A surface that mixes exposed nonpolar side chains with charges and open backbone asks a binder to do several things at once: cover the greasy groups, pair the charges and supply hydrogen bonds. The site considered here, on an archaeal ArnR1-like winged helix-turn-helix domain-containing protein, sets methionine, tyrosine and tryptophan beside arginines and a polar loop. The binder is an antibody Fv.

Target sequence: MMAMGSKRDRVEIMAEILGLCSKPRTKTRVMYGTNLSWKMLKHYLSYMQEHGLLELENNSTKYVTTKRGQDFVEKWSELKALF

Starting design: VH: EVQLVESGGGLVQPGGSLRLSCAASGFTFSDSFMNWVRQAPGKGLEWVGEILDKDHGGTTHYAESVKGRFTISRDDSKNSLYLQMNSLKTEDTAVYYCARAETDEGGGRFRDYGFDPWGQGTTVTVSS VL: DIVMTQTPLSLSVTPGQPASISCKSSQSLVLSEGRILLNWVLQKPGQSPQRLIYEASNRASGVPDRFSGSGSGTDFTLKISRVEAEDVGVYYCMQLFDDPTFGQGTKLEIK

Structure prediction before any mutation:
């Protein structure tokens, strides 16, 4: 029997985070909106900042999607539409 | 029995300060996310802010209406939650409730089951 | 902020009759895995609020089965199959998708 509640793939999780952070959001609000554990969320946020998809707003507590992150979401949406 | 009891409410003039306390019992306070919610006389509920536990960075967040004026803190050794209210305005007049967010991270996923319990409330009146 | 709109704001019901309360959010409250970050809270006269329903449809411990929640996306409903005198109070929907916000409340009274 296939496992119920199959894990989201990494690219879909990143797209979800980028969508949520189209408006500035705290790490806590992103955790609630993705159901990621704190540990997993830390890894995604660090990775996505490192790759220029997210950045911290001037107040340093809120994440916001960069232009590169917006392009990522658009390209992912176009790719998903082919399948 | 899981219980929260607020105290410290009272009458204060605009521009004044007041510190509310919330005493917790019957659960592991140090592992809990805590919230403040207020209710103006004859009005609905308004979230004031939250504080996460130590393992989640002890992070605080506030509603825009109180940001910069209110500070949430906790003392896990005393099972106590606090709300420091500065620069009080008449629109801050309300019953203030503390509430625990019942959360779970079992199985590597985060889940919030809502606020339970709520305290009995403590009344703050900001008036000339 | 996510705006939560309840209808009606006041409801008067004959004991034993059903009641229905609507809550509409200004944006979807559904997570990608299907969970819904919508709760219902009851405040009985002279009492503090208490959790009633979590994740749109799950009754909290001790809540009678005459209470049921439903809905998805932006439209949610709380139903009471047979209203009893102890059900009087103000019912609030509440979202947890972003900074928590509440509906205006629906006051339930007995005719």
């Amino acid at each position: 029997m296939m496992a119920m509640g199959s894990k989201r793939d990494r690219v879909e999780i990143m797209a979800e985070i980028l969508g949520l952070c189209s408006k500035p959001r705290t790490k806590t609000r992103v955790m609630y909106g993705t159901n990621l554990s704190w540990k997993m969320l830390k890894h995604y946020l660090s990775y996505m900042q490192e790759h220029g998809l997210l950045e911290l707003e001037n107040n340093s507590t809120k994440y916001v999607t960069t232009k590169r992150g917006q392009d990522f979401v658009e390209k992912w949406s176009e790719l998903k539409a082919l399948f | 029995e899981v219980q929260l009891v607020e105290s410290g409410g009272g009458l204060v003039q605009p521009g004044g300060s007041l510190r509310l306390s919330c005493a917790a019992s019957g659960f592991t306070f140090s592992d809990s996310f805590m919230n403040w919610v207020r209710q103006a006389p004859g009005k609905g509920l308004e979230w004031v802010g939250e504080i996460l536990d130590k393992d989640h960075g002890g992070t605080t967040h506030y509603a825009e209406s109180v940001k910069g004026r209110f500070t949430i803190s906790r003392d896990d050794s005393k099972n106590s939650l606090y709300l420091q209210m500065n620069s009080l305005k008449t629109e801050d007049t309300a019953v203030y409730y503390c509430a625990r967010a019942e959360t779970d991270e079992g199985g590597g996923r985060f889940r919030d089951y809502g606020f339970d319990p709520w305290g009995q409330g403590t009344t703050v009146t900001v008036s000339s | 902020d996510i705006v939560m709109t309840q209808t009606p704001l006041s409801l008067s019901v004959t004991p034993g009759q059903p009641a229905s309360i609507s809550c509409k959010s200004s944006q979807s409250l559904v997570l990608s895995e299907g969970r819904i970050l919508l709760n219902w809270v009851l405040q009985k006269p002279g009492q503090s609020p208490q959790r009633l329903i979590y994740e749109a449809s799950n009754r909290a411990s001790g809540v009678p089965d005459r209470f049921s929640g439903s809905g998805s996306g932006t439209d949610f409903t709380l139903k009471i199959s047979r209203v009893e005198a102890e059900d009087v109070g103000v019912y609030y929907c509440m979202q947890l998708f972003d900074d928590p916000t509440f509906g205006q409340g629906t006051k339930l009274e007995i005719k």

All structures and effects described here are computed, and none has been confirmed by experiment. Binder residues carry H: for the heavy chain or L: for the light chain, and target residues have no prefix. Numbering runs sequentially along each chain.

In the starting model, CDR-H3 lies against M31, Y32 and N35, and CDR-L1 approaches G33 and N35. CDR-H2 reaches W38, while acidic residues from both chains pair with R25 and R29. Each step is made from the best design so far and compared with it.

Step 1 makes the swap H:F110H in CDR-H3, and predicted binding is weaker. The phenylalanine rests against M31, Y32 and N35 and shares a backbone hydrogen bond with N35. Histidine yields no reliable pose, but its greater polarity may suit this largely nonpolar patch less well.

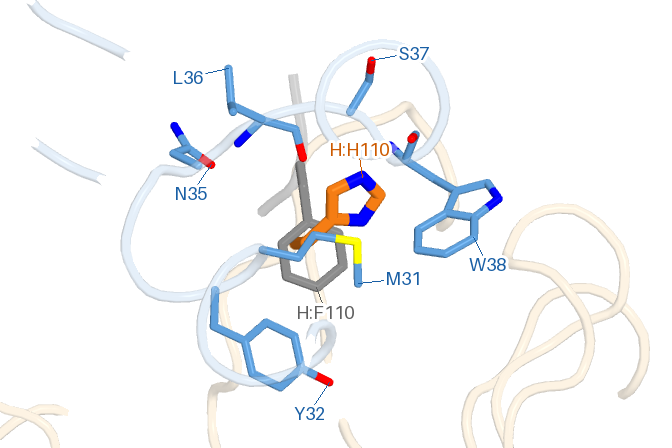
H:F110H is shown near M31, Y32 and N35, with the old side chain gray, the new one orange and target residues blue. Here and below, any dashes link polar atoms that lie close in one sampled model; only those that persist from model to model count as bonds in the text.

Step 2 tries H:F110W, with a strongly negative predicted effect. The model cannot place this variant with confidence. The larger indole may be hard to accommodate in these surroundings, although no contacts are available to confirm that.

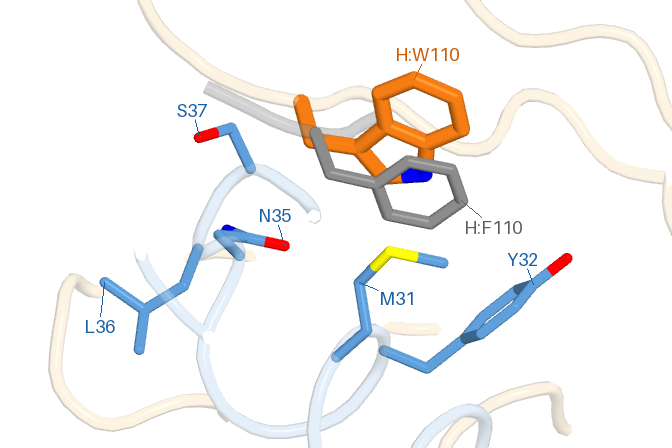
H:F110W is overlaid on the earlier pose beside M31, Y32 and N35.

In step 3, L:E33L in CDR-L1 makes predicted binding much weaker. The glutamate only grazes N35, and the leucine variant has no dependable pose, so the contacts do not explain so large a loss.

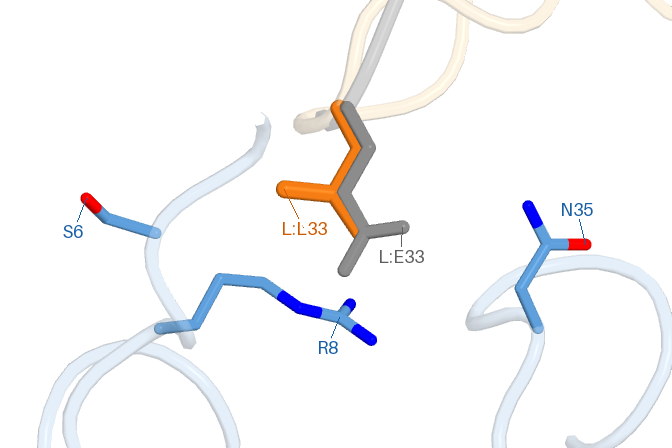
L:E33L is overlaid on the earlier pose near S6, R8 and N35.

Step 4 tests L:E33N, and the predicted effect is negative. The pose is again uncertain. Asparagine is polar but shorter than glutamate, which suggests that polarity alone is not enough here.

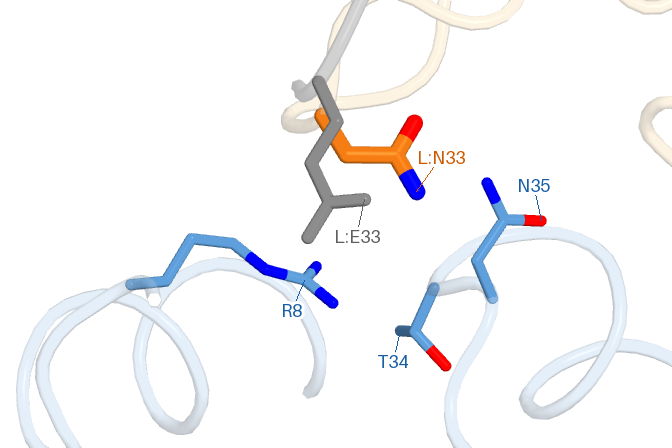
L:E33N is overlaid on the earlier pose near R8, T34 and N35.

With L:F97V in CDR-L3, step 5 gives weaker predicted binding. The phenylalanine leans on the target's L20. Valine may be too short to reach it, though the variant cannot be placed reliably. The starting design remains the best design so far.

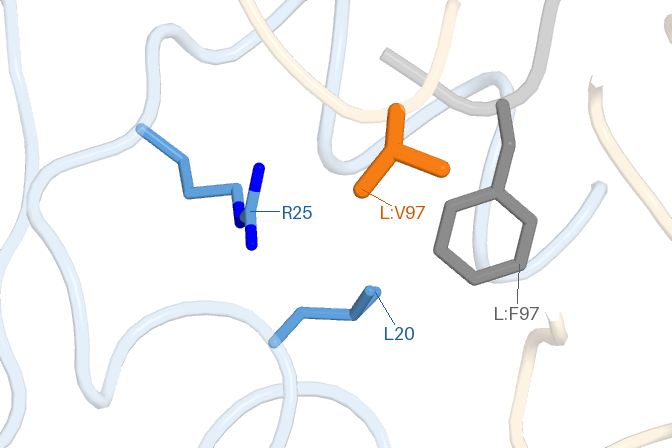
L:F97V appears with target residues L20 and R25.

Step 6 combines H:F110L + H:D112V in CDR-H3, and predicted binding is stronger. Leucine keeps the contact with Y32 and the backbone bond to N35, but no longer packs against M31 or N35. Valine gives up the aspartate's hydrogen bond to Y32 while still touching that residue. Elsewhere, CDR-H2 gains contacts with K27, and H:K67 no longer sits near the like-charged K62. Nonpolar cover may suit the tyrosine ring better than a nearby carboxylate, but neither swap can be credited alone. Both are carried forward.

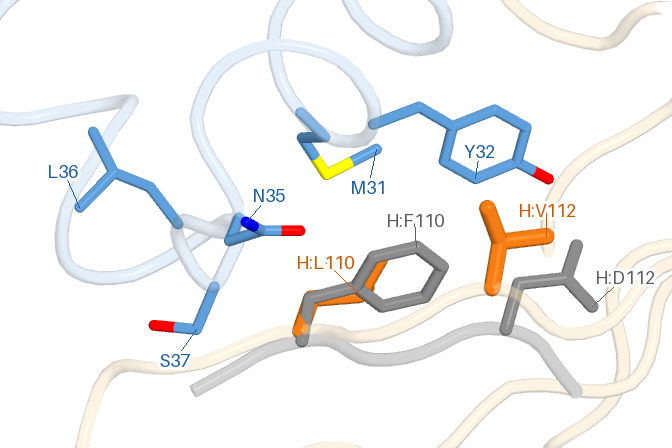
H:F110L + H:D112V is shown against M31, Y32 and N35.

Step 7 introduces L:R35N in CDR-L1, and the predicted effect is strongly positive. The arginine by now only brushes the target's N35, whereas asparagine forms a hydrogen bond to it. An amide can both donate and accept such bonds, so a short one plausibly makes a better partner than a long, flexible cation. H:L110 also picks up M31, and H:L52 shifts from K27 to T28 and W38. The swap is kept.

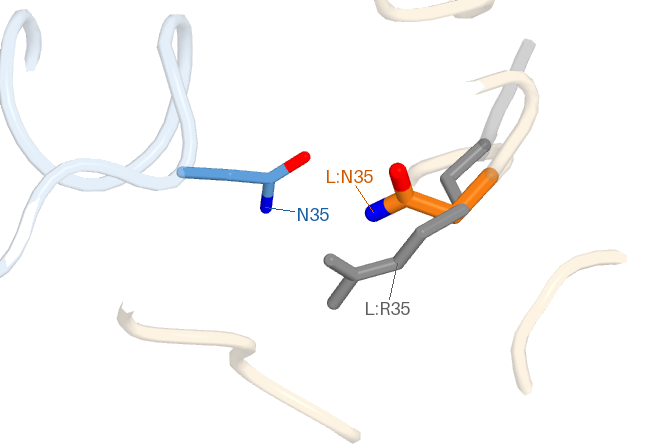
L:R35N is shown beside the target's N35.

After L:L37E in step 8, predicted binding is much weaker. This CDR-L1 leucine lies against Y32, while glutamate loses that contact and scarcely reaches N35. The likely cost is the exchange of nonpolar packing for a charge with no partner.

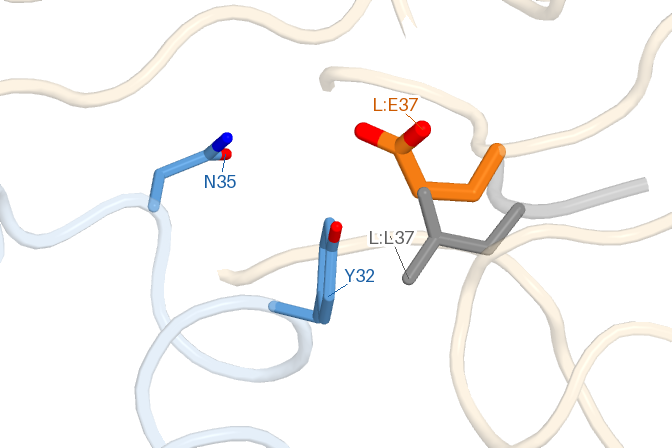
L:L37E appears with Y32 and N35.

Step 9, H:V112P, has a strongly negative predicted effect. Valine contacts Y32, and the proline variant has no trustworthy pose. Proline restricts the backbone and removes its amide hydrogen, so it may distort CDR-H3.

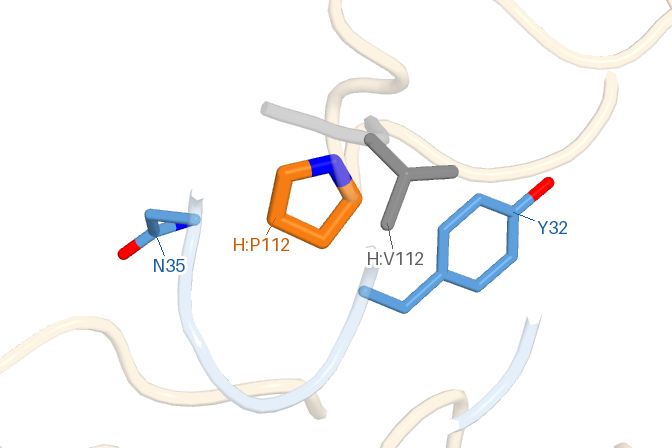
H:V112P is overlaid on the earlier pose beside Y32 and N35.

Step 10 places H:E50Q in CDR-H2, and predicted binding is weaker. A salt bridge to R29 becomes a neutral hydrogen bond, and H:F33 loses touch with Y32. Because glutamate and glutamine are nearly the same shape, the comparison points to the value of the charge.

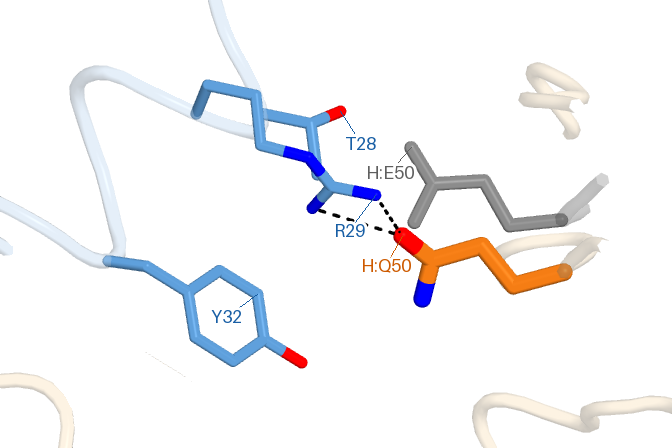
H:E50Q is shown with T28, R29 and Y32.

For L:L31A in step 11, the predicted effect is positive. Alanine touches G33 just as leucine does, but its CDR-L1 neighbor L:S32 now hydrogen-bonds to the G33 backbone and rests against T34. H:R109 also loses its closeness to the like-charged R8. The smaller side chain seems to let the loop settle onto the target's backbone, and this variant becomes the best design so far.

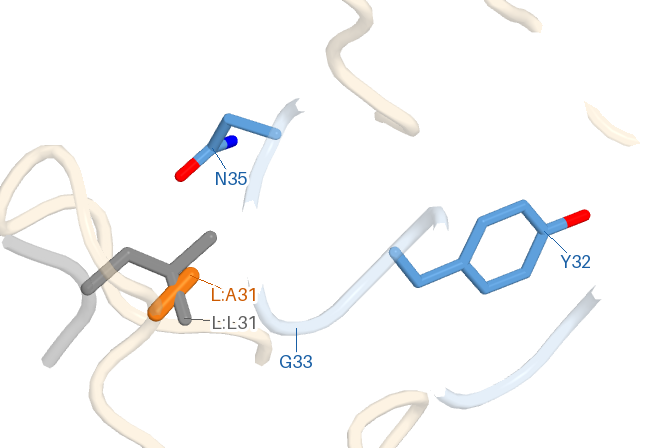
L:L31A appears beside Y32, G33 and N35.

Step 12 pairs H:L110W + L:E33L, giving weaker predicted binding. Tryptophan retains the contacts with M31, Y32 and N35, and the light-chain leucine retains those with N35. H:F33 loses Y32, but other contacts form, so the cause is unclear. The direction agrees with steps 2 and 3, although the loss cannot be divided between the swaps.

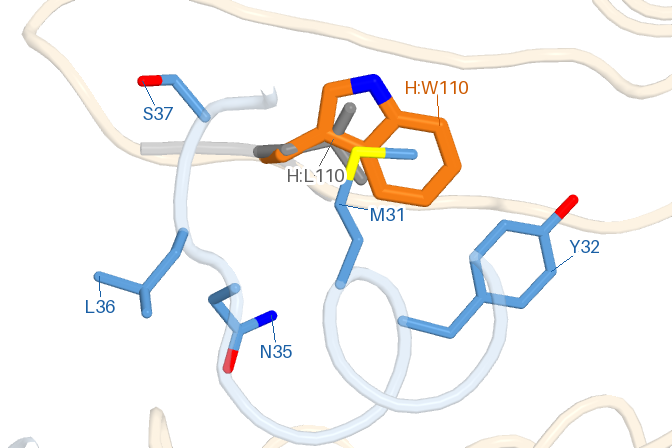
H:L110W is shown against M31, Y32 and N35.

In step 13, H:V112F + L:F97D leaves predicted binding about the same. Phenylalanine takes over the valine's contact with Y32, while L:L37 loses its own. Aspartate leaves the target's L20 for a salt bridge to R25, and L:D98 loses its bridge to that arginine. New contacts appear to replace existing ones, though opposing effects of the two swaps could also cancel. Neither is kept.

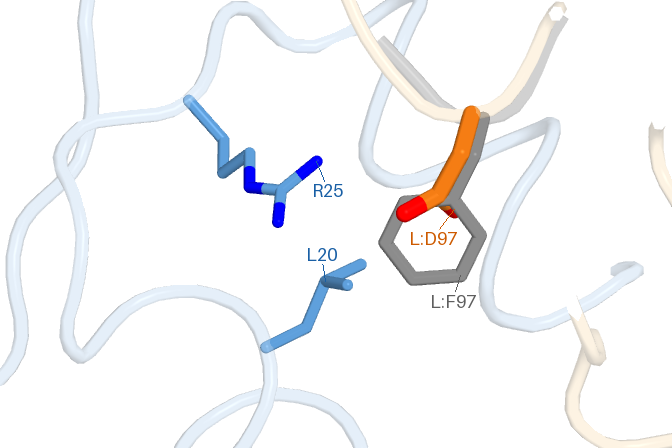
L:F97D appears with target residues L20 and R25.

Step 14 makes H:H56D in CDR-H2, with an essentially neutral predicted effect. Aspartate stays against W38 and adds hydrogen bonds to W38 and, through its backbone, K27. However, H:L52 and H:E105 lose their contacts with W38, which may offset the gain. Histidine stays.

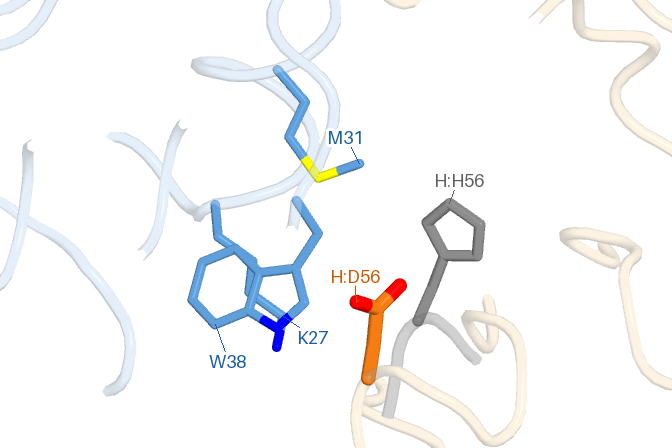
H:H56D is shown among K27, M31 and W38.

With L:E33Q in step 15, predicted binding is roughly unchanged. Glutamine preserves both the packing and the backbone hydrogen bond to N35, suggesting that the charge is dispensable in this design. The swap is not adopted.

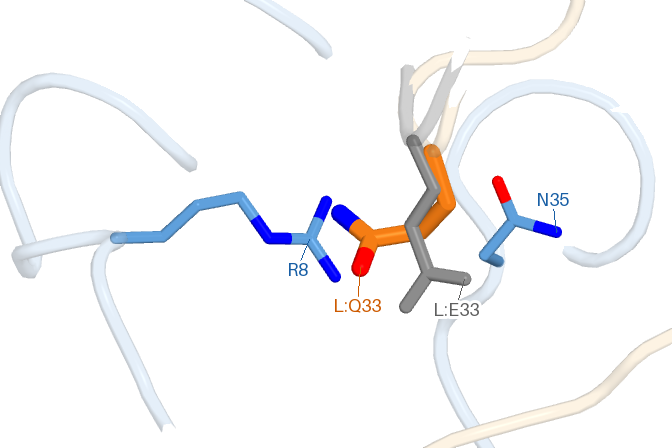
L:E33Q appears near R8 and N35.

Step 16 joins H:G108D + L:A31D, and the predicted effect is negative. The CDR-H3 aspartate keeps the glycine's backbone bond to S37 and reaches M40. The light-chain aspartate still touches G33 and bonds to N35, but L:N35 loses its own bond there and L:L37 parts from Y32. Competition for the target's N35 may contribute, though either swap could be responsible.

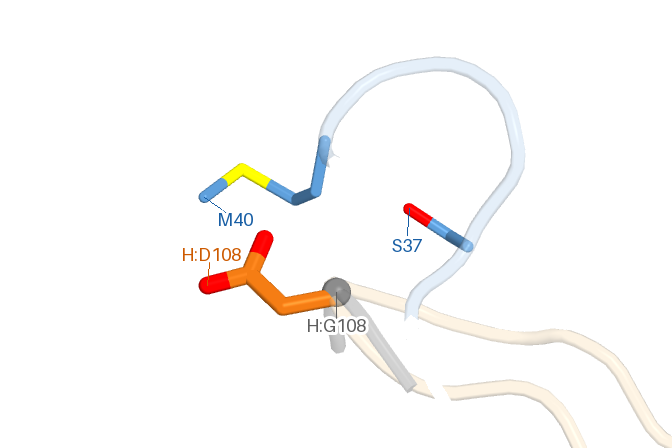
H:G108D is shown with S37 and M40.

The best design overall is that of step 11, carrying H:F110L + H:D112V + L:L31A + L:R35N. Its predicted binding is much stronger than that of the start, and its interface is modeled with confidence.

Final design: VH: EVQLVESGGGLVQPGGSLRLSCAASGFTFSDSFMNWVRQAPGKGLEWVGEILDKDHGGTTHYAESVKGRFTISRDDSKNSLYLQMNSLKTEDTAVYYCARAETDEGGGRLRVYGFDPWGQGTTVTVSS VL: DIVMTQTPLSLSVTPGQPASISCKSSQSLVASEGNILLNWVLQKPGQSPQRLIYEASNRASGVPDRFSGSGSGTDFTLKISRVEAEDVGVYYCMQLFDDPTFGQGTKLEIK

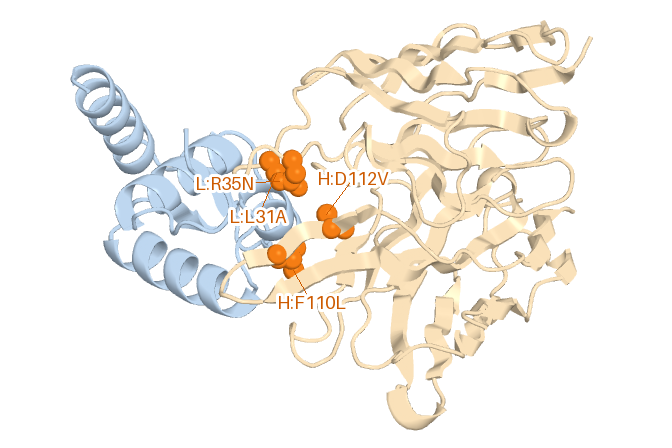
The final complex shows the target in pale blue and the binder in pale orange, with side chains that differ from the start as orange spheres.

The predictions favor a binder that surrounds M31 and Y32 with nonpolar side chains, here H:F33, H:L110, H:V112 and L:L37. Further packing comes from H:L52 and H:H56 on W38 and from L:F97 on the target's L20. The arginines call for acidic partners, with H:E50 and H:H61's neighbor across the interface, R29, also paired by L:D99, and R25 paired by L:D98. Along G33 to N35, the models prefer a close fit with hydrogen bonds: a small L:A31, a short amide at L:N35, and glutamate or glutamine at light-chain position 33. They disfavor histidine or tryptophan at heavy-chain position 110, proline in place of H:V112, valine in place of L:F97, an acid in place of L:L37, and loss of the charge on H:E50.